Designing a minibinder for a WHG domain-containing protein

The surface this binder covers is a mostly helical patch on a WHG domain-containing protein from Bradyrhizobium diazoefficiens. It mixes aromatic and aliphatic side chains with polar and acidic ones.

The target sequence: MSANFNRLALYNEFGDFGGVILTVNRETVQALTARLAGVPAEDSVRQLYGLAETYLDFFAEHANLLRSLFEHRMEDDRPYPDDILQMVMDAFALMHPPLVRVLPDADDVKIALLSRTLFSAVHGIISLGLEERMIAVPPQMLRQQVTQFLDAHLVGLGILPAR

The 64-residue starting binder: MEEKLKTIKELKEEVKKFPSMRERGLVILDEVEREVGKGDDLGDRIFKVVTKLMKKMLEKERKK

Folding the sequences together gives this model.
Amino acid sequence: MSANFNRLALYNEFGDFGGVILTVNRETVQALTARLAGVPAEDSVRQLYGLAETYLDFFAEHANLLRSLFEHRMEDDRPYPDDILQMVMDAFALMHPPLVRVLPDADDVKIALLSRTLFSAVHGIISLGLEERMIAVPPQMLRQQVTQFLDAHLVGLGILPAR
Amino acid sequence: MEEKLKTIKELKEEVKKFPSMRERGLVILDEVEREVGKGDDLGDRIFKVVTKLMKKMLEKERKK
């Protein structure tokens, strides 16, 4: 364990402002993970939509907190703390069980890559839309367009039947 | 927001009293004040984290 482990509550009650931001970001990941873990899991397909909808809702409510998490740069090229990276990976991994269940023939590498692709697409649609970027989906259309993207992608994967 | 800015000002005065907290504590509180001034939920969370920590540390310093 590095002597530079910078947690205000554990090691340095008076750390620098970067340590404050890391504490806030840690709490953000914890809150997001708790919300995602609460998505009903009885139907794997519905769970995938529920995860995307929950992420949209969380992002819409807490855009600046999520922006801090994704955009915070460590001072002096220090790497992001391993504990926060692991927490982000654990939140991301909530997508794996429903994908494994709907794609039982896919190996771990395919599941991981698909998870990253789906997250990247959904995140891009949502983040650009909530920032109201020039060519982005308008905020009031985000839910509908994310759902349509997932519909088309899951049909393409053979998880849902073609129309 | 007015209540948070008042609390930050009060914390600055308390932090000044203790050499162990004075220099770094004031730098942090200036940054907190800047973030709170933006008026968003990030500033609110920063405020909550810092005020909880600093009040705890001030209690420890007041014992000695």
């Amino acid at each position: 364990m590095s002597a530079n482990f910078n947690r205000l509550a554990l090691y340095n009650e008076f750390g620098d402002f970067g340590g404050v931001i890391l504490t806030v970001n840690r709490e953000t990941v914890q809150a997001l993970t708790a919300r995602l873990a609460g998505v009903p899991a009885e139907d794997s397909v519905r769970q995938l939509y529920g995860l995307a909808e929950t992420y949209l809702d969380f992002f819409a409510e807490h855009a600046n907190l999520l922006r801090s998490l994704f955009e915070h740069r460590m001072e002096d090229d220090r790497p992001y703390p391993d504990d926060i990276l692991q927490m982000v990976m654990d939140a991301f991994a909530l997508m794996h069980p429903p994908l494994v269940r709907v794609l039982p023939d896919a190996d771990d590498v395919k599941i991981a890559l698909l998870s990253r692709t789906l997250f990247s697409a959904v995140h891009g649609i949502i983040s650009l839309g909530l920032e109201e970027r020039m060519i982005a989906v308008p905020p009031q259309m985000l839910r509908q367009q994310v759902t349509q993207f997932l519909d088309a992608h899951l049909v393409g994967l053979g998880i849902l039947p073609a129309r | 927001m007015e209540e948070k800015l008042k609390t930050i000002k009060e914390l600055k005065e308390e932090v000044k009293k203790f050499p162990s907290m004075r220099e770094r504590g004031l730098v942090i509180l200036d940054e907190v004040e800047r973030e709170v001034g933006k008026g968003d939920d990030l500033g609110d969370r920063i405020f909550k984290v810092v005020t909880k920590l600093m009040k705890k540390m001030l209690e420890k310093e007041r014992k000695k």

The binder's second helix lies against target G15, D16 and F17. Its third helix runs across target V20, I21, T23 and V24 and, with the preceding loop, reaches target H62, N64, L65 and S68. All structures here are modeled, and every binding effect is a prediction rather than a measurement. Each candidate makes one or more replacements in the template, the best binder so far, and is compared with it.

Are R24N, E31R and L42Y tolerated together without loss of affinity? No, predicted affinity falls sharply. In the template, R24 rests on target G15, E31 on target F17, and L42 on target N64, L65 and S68. The candidate has no reliable modeled placement, and with separate parts of the interface changed at once, no single replacement can be blamed.

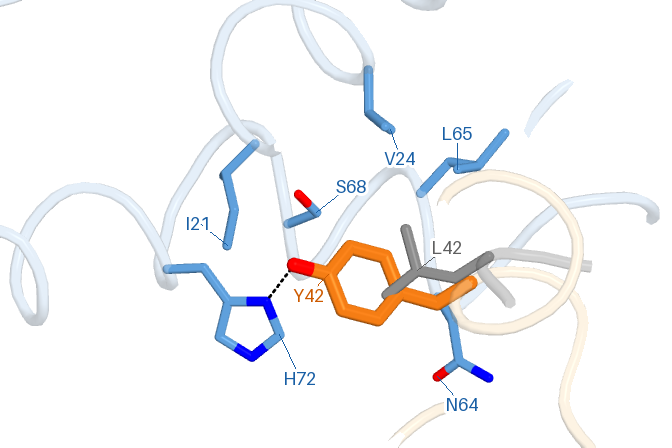
L42Y, with the old side chain in gray, the new one in orange, and target I21, V24, N64, L65, S68 and H72 in blue. Only one of the repeated predictions is pictured each time, with dashes for its possible hydrogen bonds; the description keeps to bonds found in a majority of the models.

What are D40Y, D41N and R45Y likely to do to binding? They are predicted to diminish it greatly. Binder D40 and D41 hydrogen-bond to target N64 and H62 respectively, while R45 lies across target V24 and L65 and forms a salt bridge with target E27. The new contacts are uncertain, but tyrosine cannot supply arginine's positive charge, which may be part of the cost.

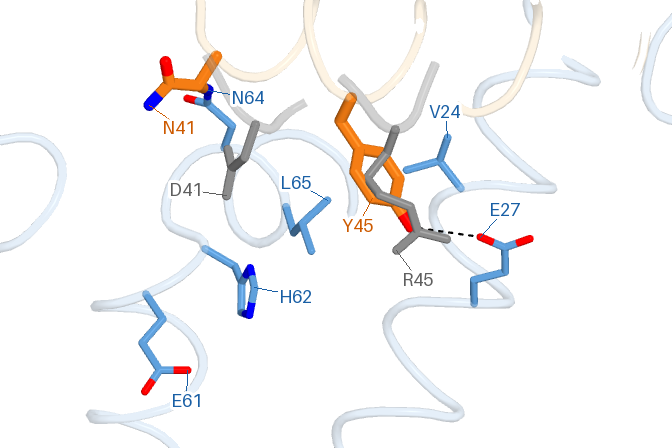
D41N and R45Y near target V24, E27, H62, N64 and L65.

Should M21G, D41Y and L42Y go forward into affinity maturation? No; in the models they badly undermine binding. Binder M21 has no consistent target contact, but D41 and L42 both meet the region around target L65. Two bulky rings might crowd it, and glycine might loosen the second helix, though there is no dependable bound structure to check either idea against.

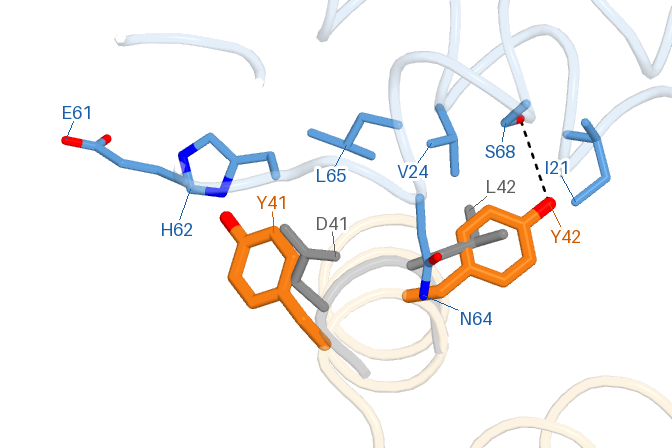
D41Y and L42Y near target H62, N64, L65 and S68.

What would you expect M54V to do to the strength of binding, if anything? The prediction is that it weakens it. Neither side chain at this third-helix position keeps contact with the target, so the interface offers no explanation. Valine branches close to the backbone and suits helices less well than methionine, so the cost may lie within the binder.

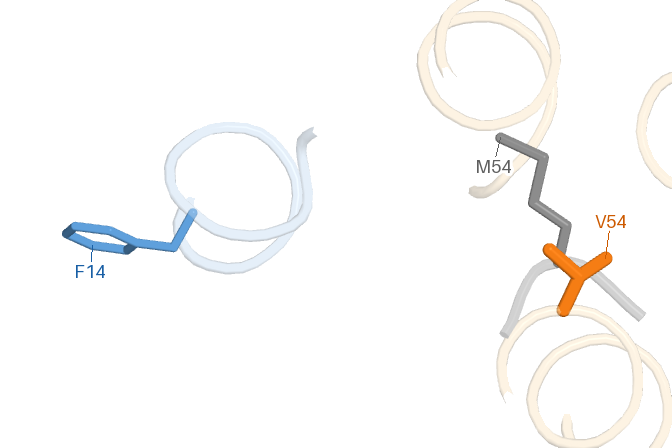
M54V with target F14.

Will V32I let the binder engage the target more strongly? No, less strongly, by prediction. Both valine and isoleucine only graze target F17 from the second helix. Elsewhere, binder I28 gains contact with target F14 and binder D41 settles against target H62. These additions do not explain the decline, and they show that more contact need not mean a better design.

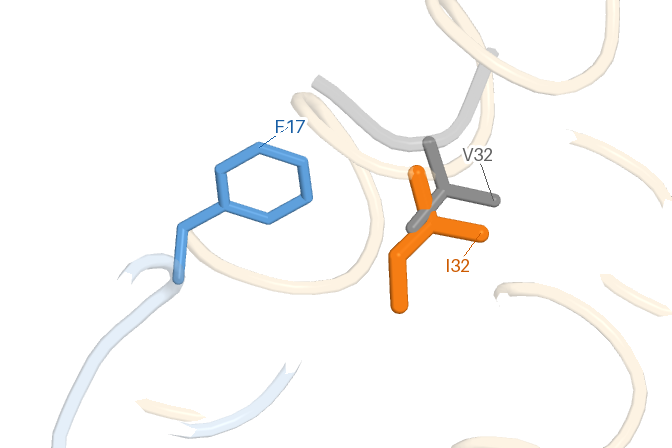
V32I beside target F17.

If G25L, E31V and M57K were the only differences from the template, would binding remain the same? No, it is expected to decrease steeply. Of these binder residues, only E31 steadily touches the target, at F17, and the candidate cannot be placed with certainty. Valine may reach that ring poorly, or leucine may not fit the space glycine occupied.

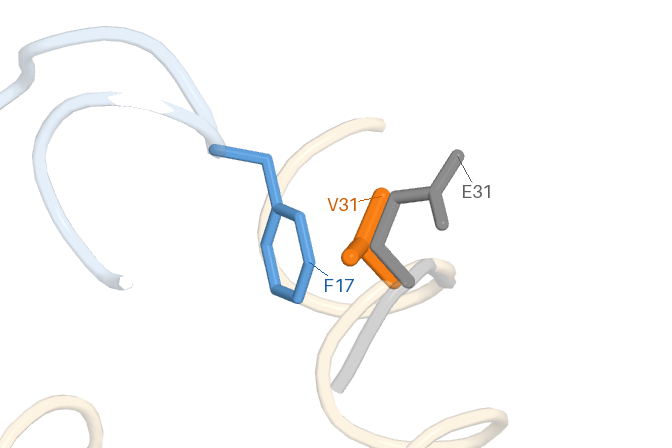
E31V beside target F17, with the candidate overlaid on the template's pose.

Can the binder take I28K, L42Y and L53K without losing affinity? No, the computed loss is large. Binder I28 leans on target D16, L53 on target E13, and L42 on the region around target L65. Lysines near acidic residues look attractive, yet no convincing complex emerges. Giving up aliphatic packing may outweigh any charge pairing. Each candidate with L42Y has fared poorly, but always with other replacements alongside.

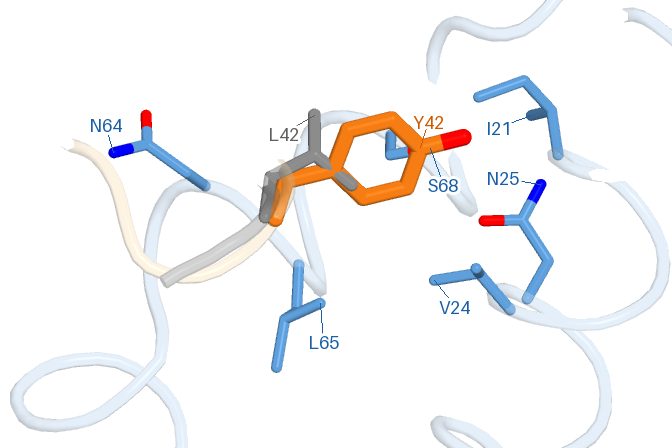
L42Y near target I21, V24, N64, L65 and S68, overlaid on the template's pose.

What is V27A likely to do to binding? It is predicted to enhance it, and this candidate becomes the template. Position 27, in the binder's second helix, has no lasting target contact before or after. The shifts occur elsewhere: binder D41 moves its hydrogen bond from target H62 to N64 while coming to rest against H62, and binder L42 loses contact with target L65. Alanine favors helices, so the benefit may come indirectly from a steadier or better-seated helix.

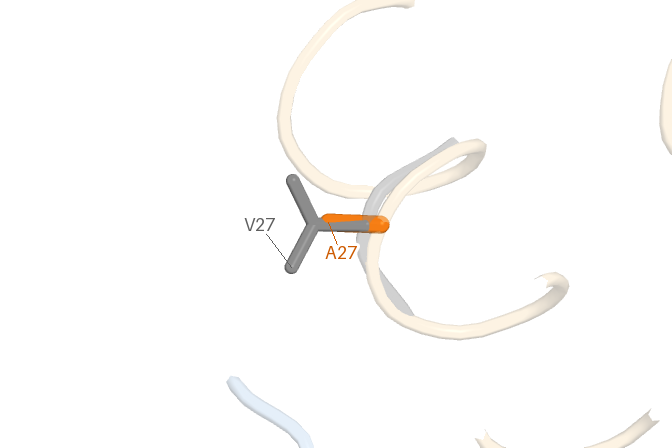
V27A, with no target residue near enough to be drawn.

Does L42N belong in an affinity-maturation round? No; it is predicted to undermine binding severely. In the template, L42 sits near the start of the third helix against target N64 and S68, and with asparagine there the binder finds no clear placement. The two side chains are of broadly similar size, so this lone replacement suggests that leucine's nonpolar character matters, even beside polar target residues.

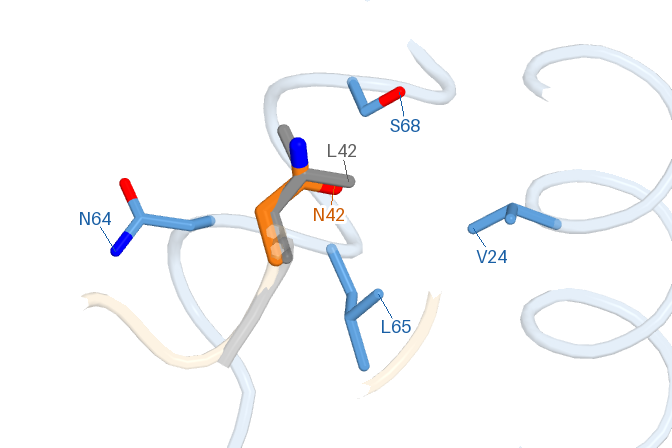
L42N near target V24, N64, L65 and S68, overlaid on the template's pose.

How would you expect R24Y, L53Y and K56H to affect the strength of binding, if at all? The models weaken it considerably. Binder position 24 moves from target F14 to Y11 and G15. Binder Y53 lies against target E13 and F14, where leucine only brushed E13, and position 56 stays out of regular contact. Binder I28 picks up target F17 and binder V49 picks up target F14, but L42 lets go of target N64. The rings may push the binder into a less favorable seating.

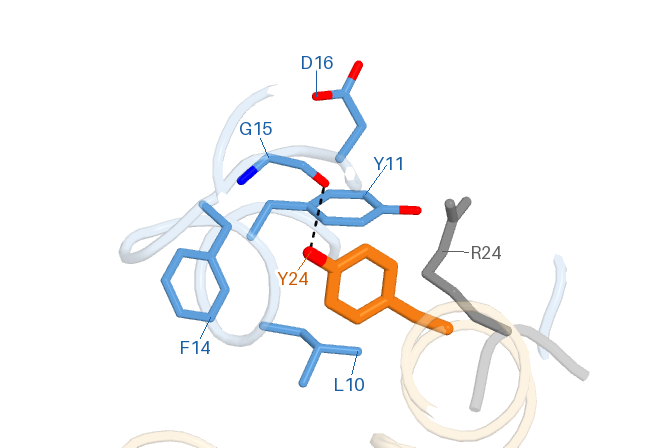
R24Y near target L10, Y11, F14, G15 and D16.

Will M21L, D41Y and V49L give a stronger hold on the target? No, a far weaker one is predicted, with no well-defined bound arrangement. In the template, M21 skims target F14, D41 touches target H62 and hydrogen-bonds to N64, and V49 fits against target T23 and V24. Added bulk at 41 or 49 could lift the third helix away, but the effects cannot be separated.

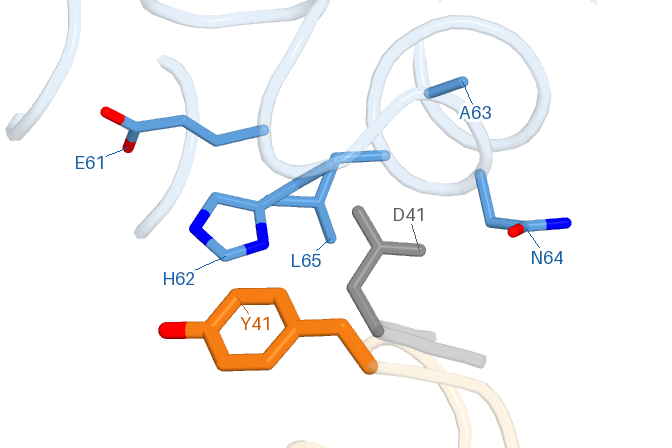
D41Y near target E61, H62, A63, N64 and L65.

With E31V, E35I and V50A as the only changes, would binding stay the same? No, computed binding drops a long way. Binder E31 and E35 both lie against target F17, and V50 meets target V20. Hydrophobic residues might seem natural partners for phenylalanine, but the candidate yields no trustworthy complex. Perhaps the flexible carbon stems of glutamate follow the ring better than branched side chains do.

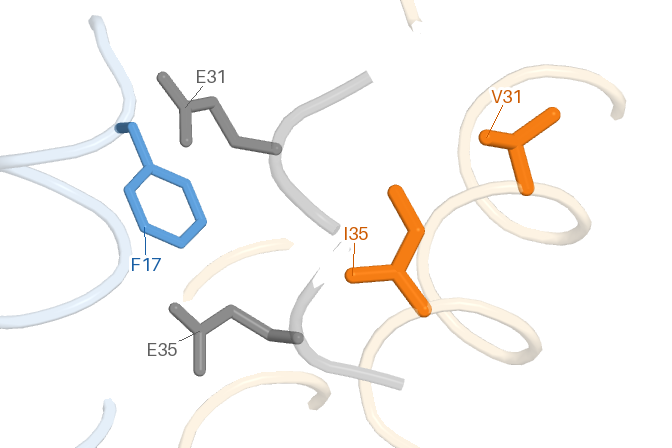
E31V and E35I beside target F17, overlaid on the template's pose.

Is E31Q tolerated without loss of affinity? Yes, predicted affinity is about unchanged, and without a gain the template keeps E31. Glutamine rests on target F17 just as glutamate does. It has nearly the same shape but no charge, which suggests that reach and shape matter more than charge here.

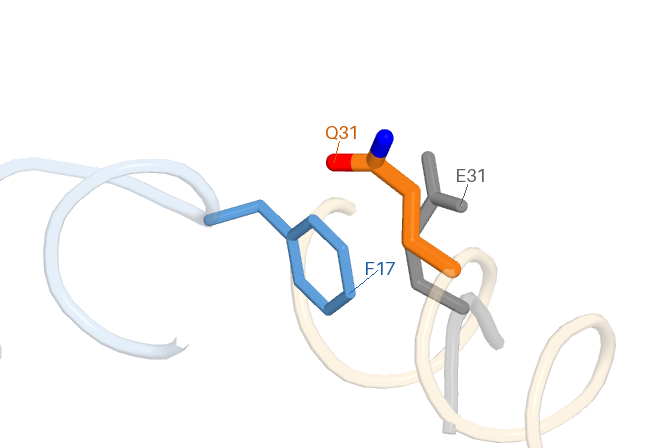
E31Q beside target F17.

What is R24Y alone likely to do to binding? It is expected to diminish it greatly. The template's arginine contacts target F14, whereas tyrosine meets target Y11 and G15 and hydrogen-bonds to the G15 backbone. Those contacts look reasonable and do not account for the loss; arginine's charge or flexibility may be what is missed. R24Y could therefore explain the earlier setback with L53Y and K56H, though that does not clear those replacements.

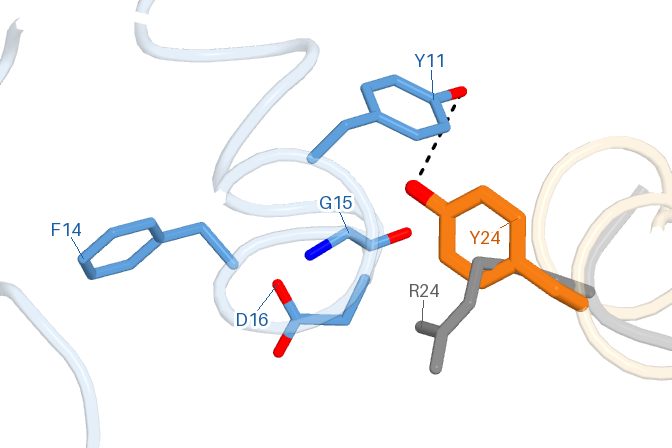
R24Y near target Y11, F14, G15 and D16.

Should R24V, G25S and I28G be taken into affinity maturation? No; modeled binding suffers heavily, and the binder's placement becomes uncertain. In the template, R24 and I28 contact target F14, G25 lightly touches it, and I28 also meets target D16. Shortening positions 24 and 28 plausibly strips away that packing, and all three new residues are relatively poor helix formers.

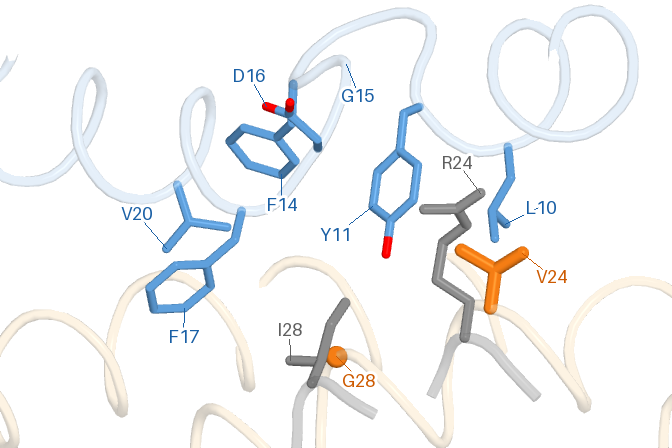
R24V and I28G near target Y11, F14, G15, D16 and F17.

What effect, if any, would you expect from E23K, D41E and V50A? They are predicted to strengthen binding greatly, and all three join V27A in the template. Binder K23, like the glutamate before it, makes no sustained target contact. Binder E41 hydrogen-bonds to target H62 instead of N64 and lies against H62 and L65, while binder A50 keeps the contact with target V20. Elsewhere, binder V32, L42 and V49 gain contacts with target F17, L65 and V20 respectively.

The longer acid may reach the histidine more comfortably, and the smaller alanine may let the third helix settle closer, but no replacement can be credited alone. V50A also accompanied E31V and E35I, so that earlier loss probably reflects those partners or the combination.

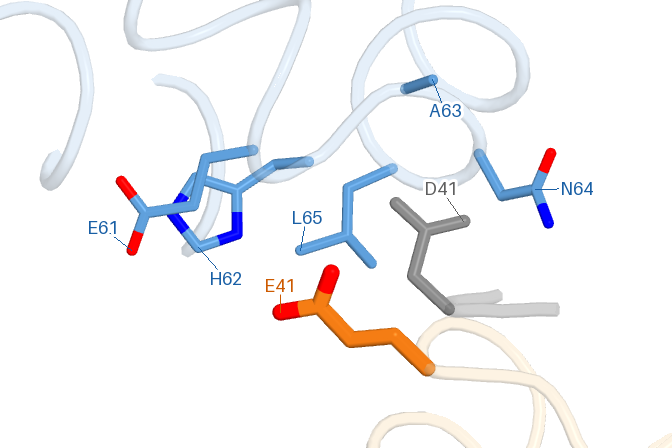
D41E near target E61, H62, A63, N64 and L65.

On this template, will V32I let the binder engage the target more strongly? No, the prediction is again for weaker binding. Binder V32 now sits against target F17, and isoleucine keeps that contact, but binder V49 loses target V20. Since isoleucine does worse in both backgrounds, its extra carbon may disturb how the binder's helices fit together.

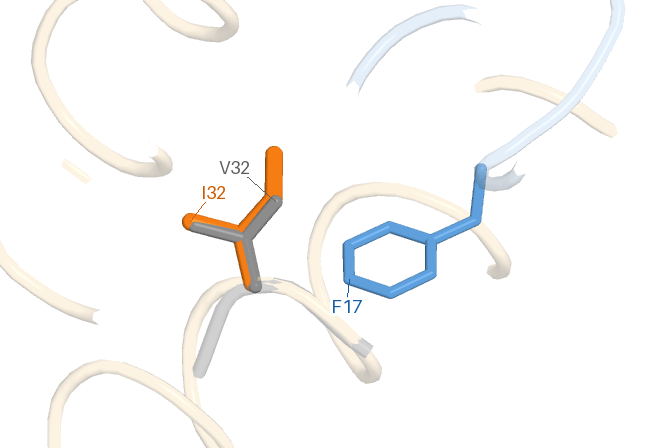
V32I next to target F17.

The best design overall carries E23K, V27A, D41E and V50A. Its interface is modeled with confidence, and it is predicted to bind far better than the starting binder.

Its sequence: MEEKLKTIKELKEEVKKFPSMRKRGLAILDEVEREVGKGDELGDRIFKVATKLMKKMLEKERKK

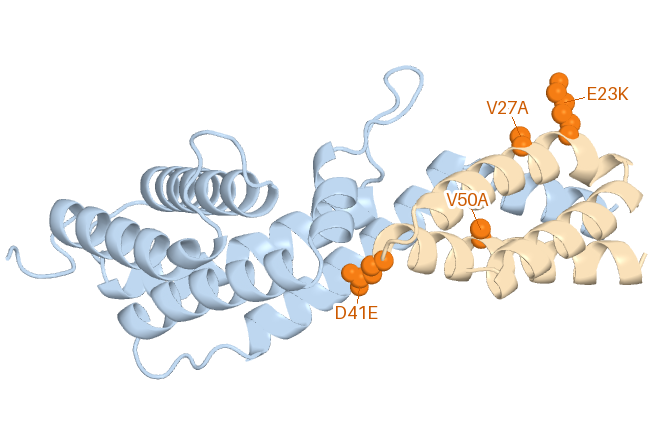
The whole final complex, with the target in pale blue, the binder in pale orange, and the side chains that differ from the start as orange spheres.

On this target, the predictions favor a third helix that presents compact nonpolar side chains: I46 against target F17 and I21, V49 against target V20, T23 and V24, and A50 against target V20. Leucine at binder position 42, meeting target L65 and S68, has direct support from a single replacement, and L53 covers target F14 at the other end. Polar contacts border this strip, with D40 hydrogen-bonding to target N64, E41 to target H62, and R45 pairing with target E27, though none of these was tested alone.

On the second helix, the models favor arginine at 24, which in the best design hydrogen-bonds to the backbone of target G15. They keep I28 against target D16, and E31, V32 and E35 around target F17, with glutamine serving about as well at 31. Away from the contacts, they prefer alanine at 27 and methionine at 54 over valine. They disfavor tyrosine at 24, isoleucine at 32 and asparagine at 42, as well as every combination tried that puts tyrosine at binder positions 40 to 42.